User: A methionine on one strand of my target, a bacterial putative restriction endonuclease domain-containing protein, lies among the aromatic side chains of an 87-residue minibinder. How do the two fit together?

Target: MNWQEICAHPALKDLPFKLETDRWGHIVMSPASNRHSLLQGEIQALLRRFADDGLAFPECSVATDAGVKVADVAWASTAFLRRHGAANPYPEAPEIVIEVLSASNSRAEMEEKKALYFARGAQEFWLCTDAGEIVFYGPSSQLEQSLLVPGFPARVTLPFDA

Starting binder: GKALTMEEYVDIIKNASAERIVMFLEEILKLVKKGLFNLTKDEAEQEKKRKRKGKKLSEEDKKEIKEAEKLIKEYKKKAKKEKKKKQ

Here is the predicted structure of the unmutated complex.
Amino acid sequence: MNWQEICAHPALKDLPFKLETDRWGHIVMSPASNRHSLLQGEIQALLRRFADDGLAFPECSVATDAGVKVADVAWASTAFLRRHGAANPYPEAPEIVIEVLSASNSRAEMEEKKALYFARGAQEFWLCTDAGEIVFYGPSSQLEQSLLVPGFPARVTLPFDA
Amino acid sequence: GKALTMEEYVDIIKNASAERIVMFLEEILKLVKKGLFNLTKDEAEQEKKRKRKGKKLSEEDKKEIKEAEKLIKEYKKKAKKEKKKKQ
């Protein structure tokens, strides 16, 4: 079953699960919490305020060396979007790919995703913790701030956080 | 981390209609039996599963299949009750 068939599958669509594939094309399903969704949405909104170009969007599918992975948030330049349009999955990663860590994910899983996205051309990988802290990574090292979106905050605060 | 059990998947969607839950479980079973859905996220365990001669299902897979079949039976009963309440 290819990625497009998985995305349109009547038994699987419209459920609160993130779908991905492994390197053999098998379906992998992960839950999401409302806190995860709120952080994801807030990051997307802040990217629209801080970035001068391109689009921020959720649930970006990327073909990787270990299956189709879905970034929680991506920012893609206008040039990237003109090159790839509405391809599903994208054959390369957008310039910024962002994962929100959840209870169902380990740091080891996020390290693997980081490597997969960089191998597919991402320029930055952002990891947002459950507390709303963002760690920025370039291909070779951790960054103090985003180079592509300078001034983007390293913390996202939800209205009910202390 | 560990893959979810069938019971855990169903618990996440427990607010869906019983008929929708049956549709989900029956399709997951078909995909598992065809080797197209992984019940575990551990890639090392998946590699072992691929290498087993003449057998595509681990003991863990068999356990989850039995649990899914049990849940299908339970939710089919619930679906019948839901249809009666609408009448």
């Amino acid at each position: 079953m290819n990625w497009q068939e998985i995305c349109a599958h009547p038994a699987l669509k419209d459920l609160p699960f993130k779908l991905e594939t492994d390197r053999w094309g098998h379906i992998v399903m992960s839950p999401a919490s409302n806190r995860h969704s709120l952080l994801q949405g807030e990051i997307q909104a802040l990217l629209r305020r801080f970035a001068d170009d391109g689009l921020a969007f959720p649930e970006c599918s990327v073909a990787t060396d270990a299956g189709v992975k879905v970034a929680d948030v991506a920012w893609a330049s206008t040039a990237f979007l003109r090159r790839h349009g509405a391809a599903n999955p994208y054959p390369e990663a957008p310039e910024i790919v962002i994962e929100v860590l959840s209870a169902s994910n380990s740091r080891a899983e996020m390290e693997e995703k980081k490597a997969l996205y960089f191998a597919r051309g991402a320029q930055e990988f952002w990891l947002c913790t459950d507390a709303g802290e963002i760690v920025f990574y370039g291909p070779s090292s951790q960054l103090e701030q985003s180079l592509l979106v300078p001034g983007f905050p390293a913390r996202v605060t939800l209205p009910f956080d202390a | 981390g560990k893959a979810l059990t069938m019971e855990e998947y169903v618990d996440i969607i427990k607010n869906a209609s019983a008929e929708r839950i049956v549709m989900f479980l029956e399709e997951i079973l078909k995909l598992v039996k065809k080797g197209l859905f992984n019940l575990t996220k551990d890639e090392a365990e998946q590699e072992k599963k691929r290498k087993r001669k003449g057998k595509k299902l681990s003991e863990e897979d068999k356990k989850e299949i039995k649990e899914a079949e049990k849940l299908i039976k339970e939710y089919k009963k619930k679906a019948k009750k839901e249809k009666k309440k609408k009448q």

Model: All structures and binding effects here are computed predictions, not experimental findings. That methionine, Met29, forms a hydrophobic patch with the target's Leu12, Leu15, Phe17 and Ile27, covered by binder Tyr9, Phe24 and Phe37. A binder loop also pairs with the backbone of target Ile27. Each trial edits the parent, meaning the best design so far.

User: Do Phe24Tyr and Gly35Leu make this a better or a worse binder?

Model: A far worse one, by prediction. In the parent, Phe24 rests against target Leu12, Leu15, Phe17 and Met29, while the Gly35 backbone hydrogen-bonds to target His26. The variant cannot be placed reliably. A buried hydroxyl or a less flexible loop could be responsible.

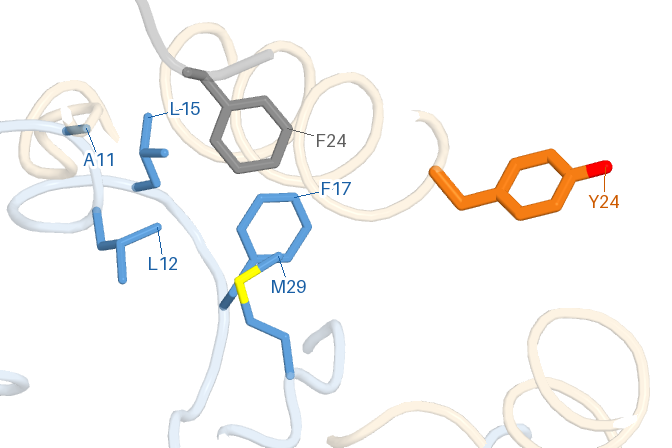
Phe24Tyr, overlaid on the parent's pose, with the old side chain gray, the new one orange, and target residues including Leu15, Phe17 and Met29 blue. Only one of the repeated predictions is pictured each time, with dashes for its possible hydrogen bonds; the text follows the consensus of the predictions, so the two can differ.

User: Does binding rise after Arg20Glu and Leu31Ala?

Model: No, predicted binding falls sharply. Binder Arg20 hydrogen-bonds to the backbone of target Ala11 and Lys13, whereas Leu31 only grazes target Met1, Leu12 and Ile27. Glutamate cannot donate those bonds, a plausible cause, but the edits come together and the new contacts are uncertain.

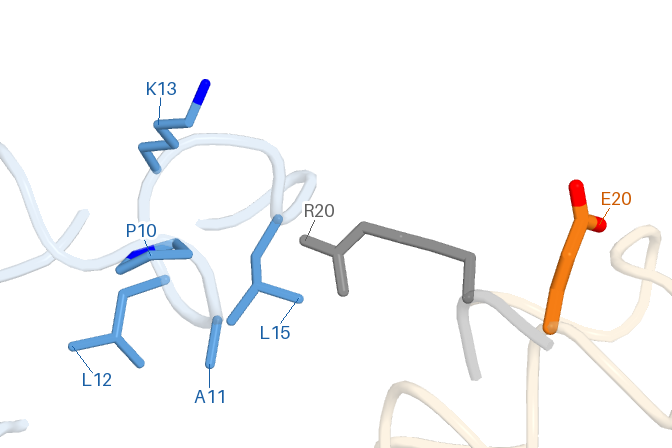
Arg20Glu beside target Ala11, Lys13 and Leu15.

User: Does the variant with Tyr9Met and Glu27His gain or lose affinity?

Model: It loses predicted affinity. Binder Tyr9 lies against target Phe17 and Met29 and hydrogen-bonds to the latter's backbone. Binder Glu27 hydrogen-bonds to target His9 and touches Ala11. No dependable arrangement emerges for the variant, so disruption at either position may contribute.

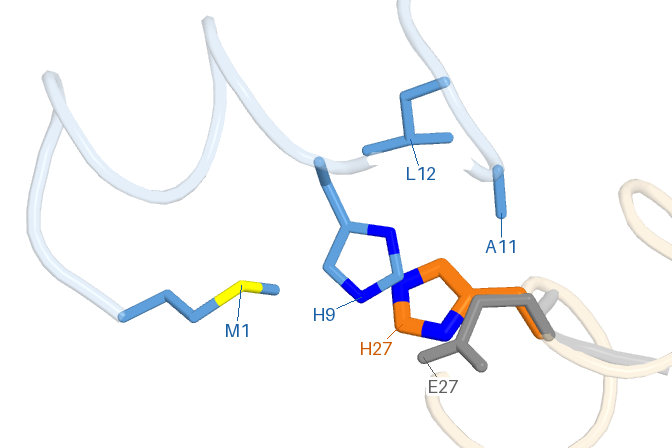
Glu27His near target His9, Ala11 and Leu12.

User: Is Arg20Leu with Glu47Met neutral for binding?

Model: No, it is predicted to be detrimental. Binder Glu47 only brushes target Trp24, so Arg20 has more to lose. Leucine might preserve its packing against target Ala11 and Leu15, but cannot supply its hydrogen bonds. That is an inference, since the variant's placement is unresolved.

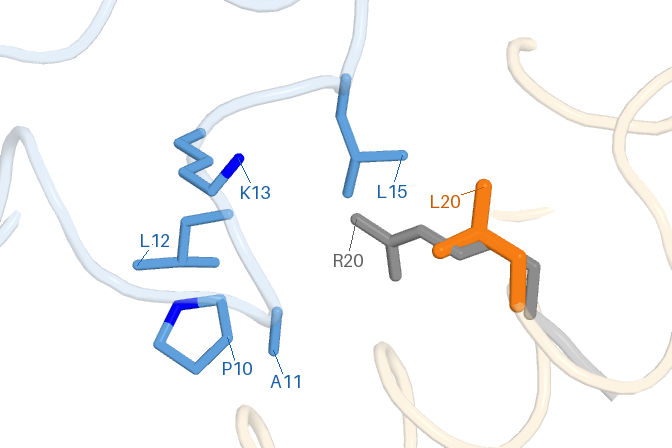
Arg20Leu with target Ala11, Lys13 and Leu15.

User: If Arg20Ile and Lys41His were made, would binding suffer?

Model: Yes, binding is expected to suffer. Isoleucine also lacks arginine's side-chain hydrogen-bond donors. Binder Lys41 touches target Val28, hydrogen-bonds to Ser30 and forms a salt bridge with Glu109, which the shorter histidine may not reach. Without a trustworthy complex, neither explanation can be confirmed.

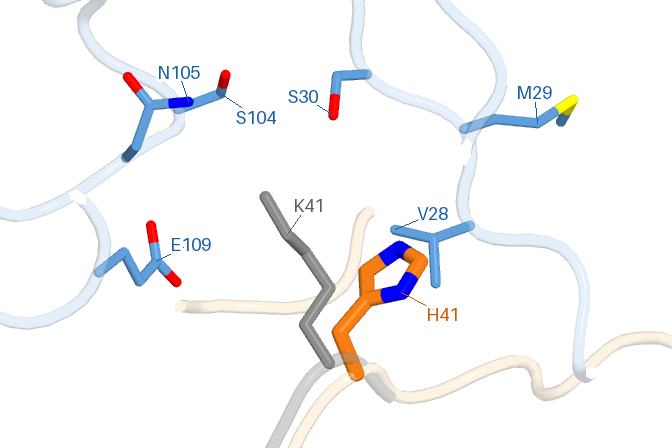
Lys41His near target Val28, Ser30 and Glu109.

User: Is the binder better or worse with Arg20Tyr and Glu27Lys?

Model: Much worse, as modelled. The parent's Arg20 and Glu27 both hold the target loop running from His9 to Leu15. The variant has no well-defined position, but tyrosine probably cannot reproduce arginine's bonds, and lysine cannot accept a hydrogen bond as glutamate can.

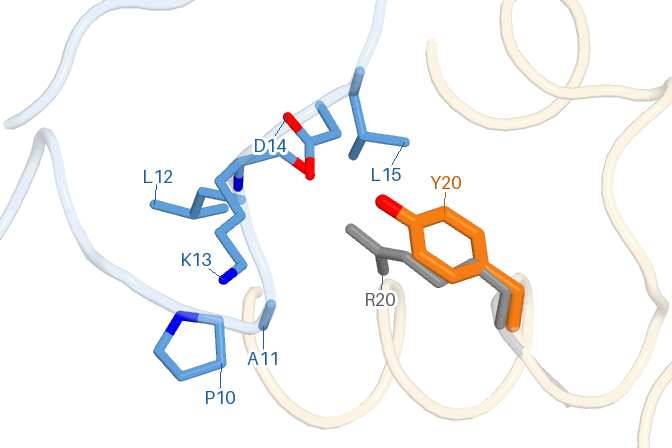
Arg20Tyr, overlaid on the parent's pose, near target Ala11, Lys13 and Leu15.

User: Does binding go up with Glu27Lys and Leu36Pro?

Model: No, computed binding drops steeply. In the parent, Glu27 bonds to target His9, and Leu36 makes a backbone hydrogen bond with target Ile27. Proline restricts the backbone and lacks an amide hydrogen, so it may spoil that pairing, although the lysine could matter too and the new geometry is unclear.

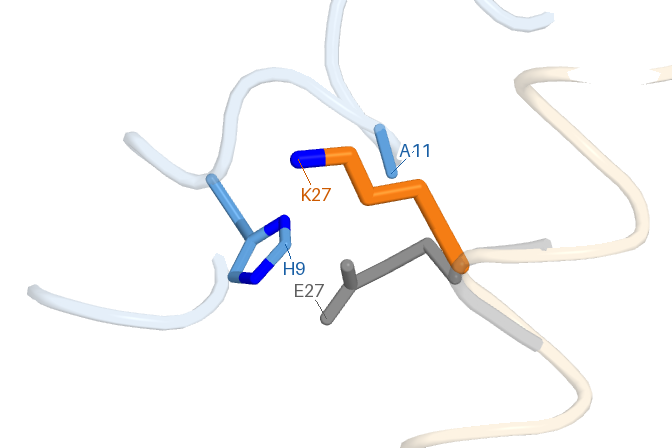
Glu27Lys beside target His9 and Ala11.

User: Tell me whether Phe37Asn with Glu43Lys gains or loses affinity.

Model: It is predicted to lose a great deal. Binder Phe37 covers target Ile27 and Met29, a poor setting for a small polar asparagine. Binder Glu43 forms a salt bridge with target Arg23 but also sits near Glu112, so lysine may just exchange one repulsion for another. No reliable structure distinguishes these possibilities.

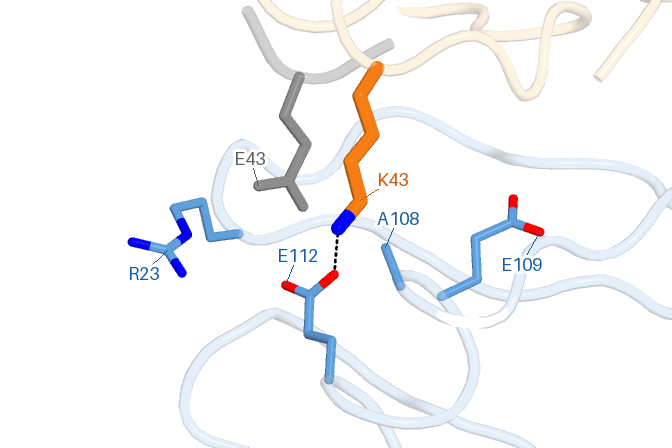
Glu43Lys with target Arg23, Glu109 and Glu112.

User: Are Tyr9Glu and Phe37His together a neutral change?

Model: No, they are strongly detrimental in the prediction. Both original rings contact target Met29, with Tyr9 also reaching target Phe17 and Phe37 reaching target Ile27. The variant's contacts are unknown, but more polar side chains presumably cover this greasy surface poorly. The starting design is still the parent.

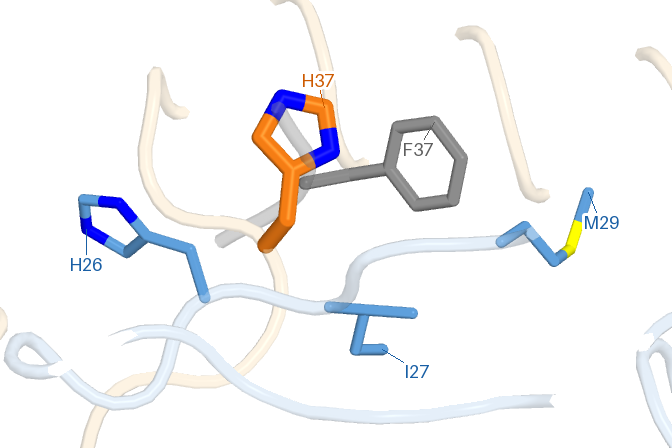
Phe37His, overlaid on the parent's pose, beside target His26, Ile27 and Met29.

User: Would binding suffer with Ala16Tyr?

Model: No, predicted binding actually improves. Ala16, in a binder loop, makes no lasting contact with the target. Tyrosine reaches target Leu15 and Pro16 and hydrogen-bonds to the backbone of Asp14, apparently extending the interface along the edge of the hydrophobic patch. Ala16Tyr is carried forward.

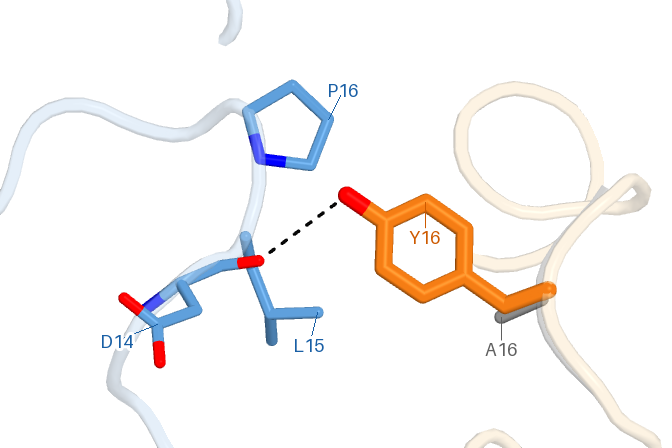
Ala16Tyr with target Asp14, Leu15 and Pro16.

User: Does Arg50Lys give a better or a worse binder?

Model: Neither; predicted binding stays comparable. At this position in the binder's third helix, both arginine and lysine lean on target Trp24. Their long, positively charged side chains seem to serve equally well, and the parent keeps Arg50.

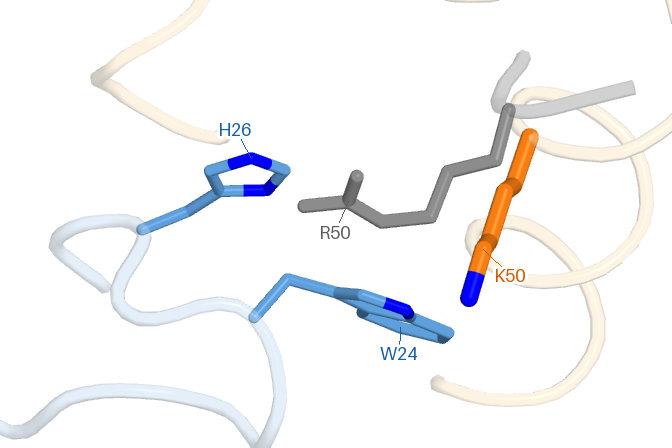
Arg50Lys near target Trp24 and His26.

User: Does binding rise after Phe24Pro?

Model: No, it is predicted to fall a long way. In the current parent, Phe24 sits against target Leu15, Phe17 and Met29, and the variant finds no convincing fit. This single edit shows that the position matters, though proline could act by removing the aromatic ring, distorting the binder's second helix, or both.

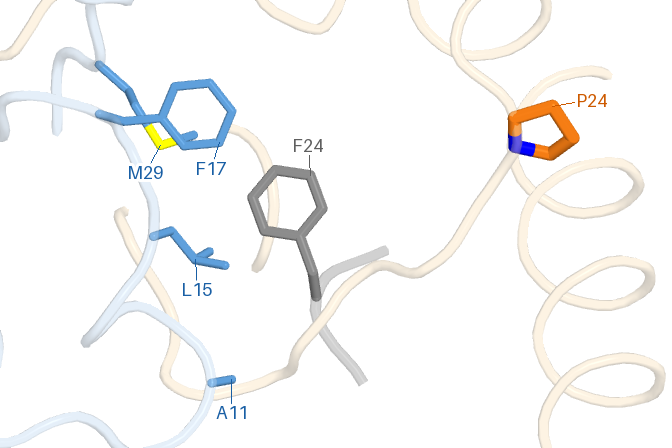
Phe24Pro, overlaid on the parent's pose, with target Leu15, Phe17 and Met29.

User: Is affinity gained or lost with Leu4Pro and Phe24Lys?

Model: Modelled affinity drops heavily. Binder Leu4 touches target Pro31, while Phe24 occupies the hydrophobic patch. Burying lysine's charge there would probably be costly, but the variant's position is uncertain and Leu4Pro may share the blame. Neither edit is kept.

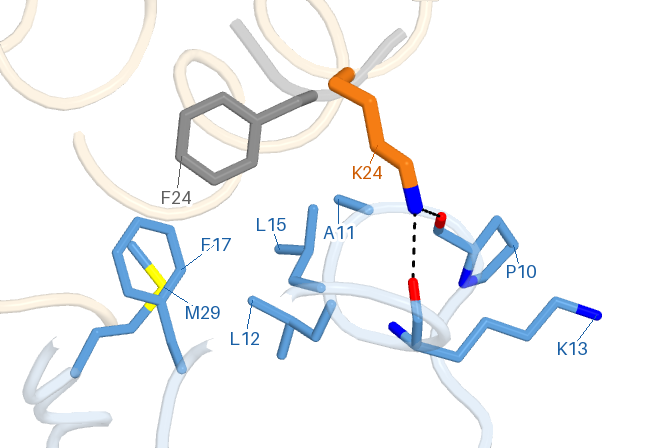
Phe24Lys among target Leu12, Leu15, Phe17 and Met29.

User: Is Leu36Phe with Lys41Met neutral as far as binding goes?

Model: Yes, neutral by prediction. Binder Phe36 keeps leucine's backbone bond to target Ile27. Binder Met41 still touches target Val28, but gives up lysine's contact with Glu109 and its hydrogen bonds to Ser30 and the Ser104 backbone. Those contacts seem dispensable, unless Phe36 compensates. The parent is unchanged.

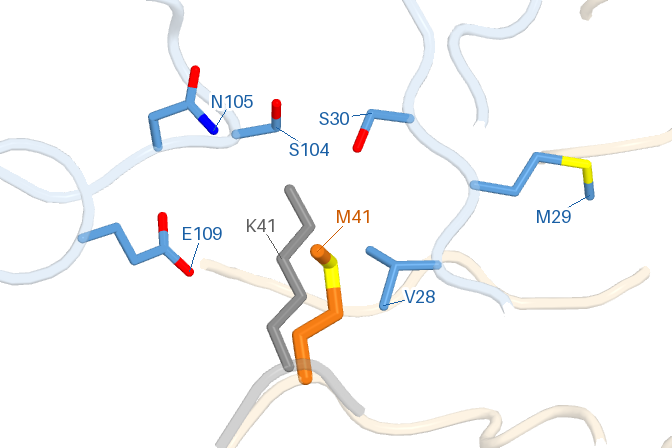
Lys41Met near target Val28, Ser30, Ser104 and Glu109.

User: If Gln46Ser and Arg50His were made, would binding suffer?

Model: No, it is expected to improve. Both binder positions contact target Trp24 before and after, and Ser46 adds hydrogen bonds to target Asp22 and His26. Elsewhere, binder Gly1 gains a backbone bond with target Asn105, Tyr9 reaches target Pro31, and Lys41 regains its salt bridge to target Glu109. Serine's small hydroxyl may suit this polar spot, but neither edit is tested alone. Both join the parent.

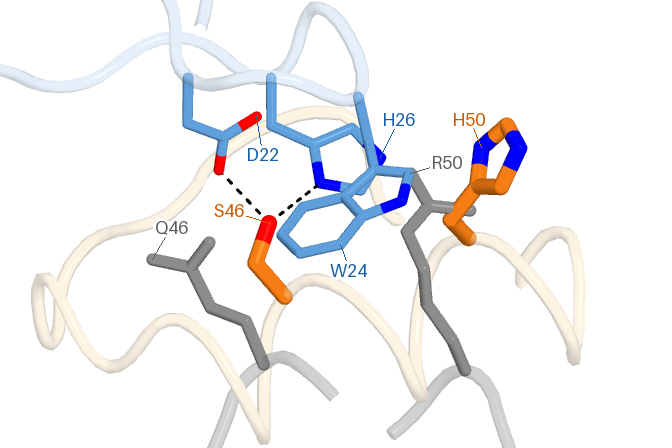
Gln46Ser and Arg50His with target Asp22, Trp24 and His26.

User: Does Leu36Met make the binder better or worse?

Model: Neither; it is comparable in the prediction. Methionine preserves the backbone bond with target Ile27 and adds a contact with target Met1, while binder Gly1 loses its bond to target Asn105 and Tyr9 loses touch with target Pro31. As with phenylalanine, the backbone appears to matter more than the side chain. Leu36 stays.

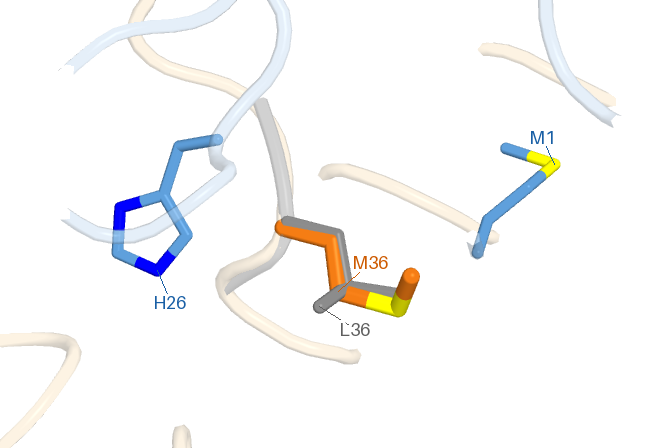
Leu36Met beside target Met1 and His26.

User: Does binding increase after Ser17Pro and Glu74Lys?

Model: Yes, computed binding rises, and both edits are kept. Neither binder position contacts the target steadily, before or after. Elsewhere, binder Tyr9 gains contact with target Ser30, Arg20 bonds to the backbone of target Pro10, and Phe24 touches target Leu12 again. Binder Ile12 leaves target Pro31, Tyr16 loses its bond to target Asp14, and Glu43 loses its salt bridge to target Arg23. These mixed shifts do not clearly explain the gain. Proline might stiffen its loop, or lysine might alter the charge balance of the fourth helix.

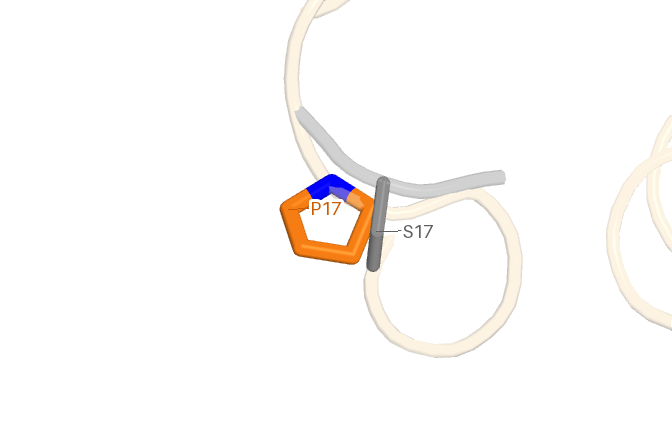
Ser17Pro, with no target residue close enough to be drawn.

User: Which design is best overall?

Model: The one carrying Ala16Tyr, Ser17Pro, Gln46Ser, Arg50His and Glu74Lys, which is predicted to bind far better than the start.

Final binder: GKALTMEEYVDIIKNYPAERIVMFLEEILKLVKKGLFNLTKDEAESEKKHKRKGKKLSEEDKKEIKEAEKLIKKYKKKAKKEKKKKQ

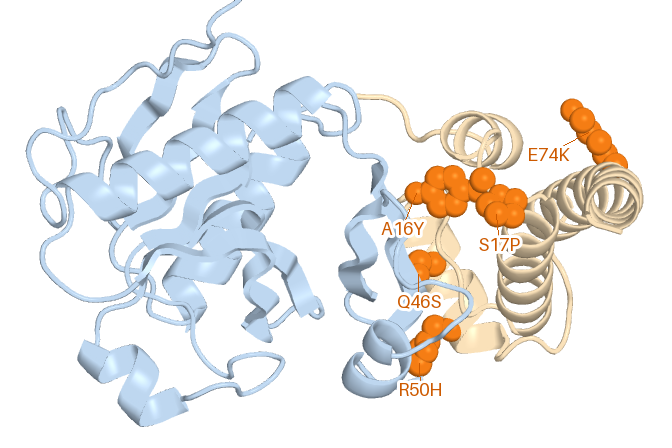
The final complex, with the target pale blue, the binder pale orange and the side chains that differ from the start as orange spheres.

User: What does this target want from a binder?

Model: The predictions favor an aromatic core of binder Tyr9, Phe24 and Phe37 over the hydrophobic patch around target Met29. Beside it, they favor binder Arg20 donating hydrogen bonds to the target's loop backbone, and Glu27 partnering target His9. Only Phe24 among these is edited alone, so the others rest on paired edits and their contacts. Binder position 36 needs a backbone that can pair with target Ile27, and accepts leucine, phenylalanine or methionine.

At the rim, the predictions favor binder Tyr16 against target Leu15, and Ser46 with His50 around target Asp22, Trp24 and His26. The binder's Pro17 and Lys74 help as a pair without steady contact, and its Lys41 appears replaceable by methionine. The same predictions argue against proline at binder positions 24 or 36, charged or more polar replacements in the aromatic core, and giving up the hydrogen bonds of Arg20 or Glu27.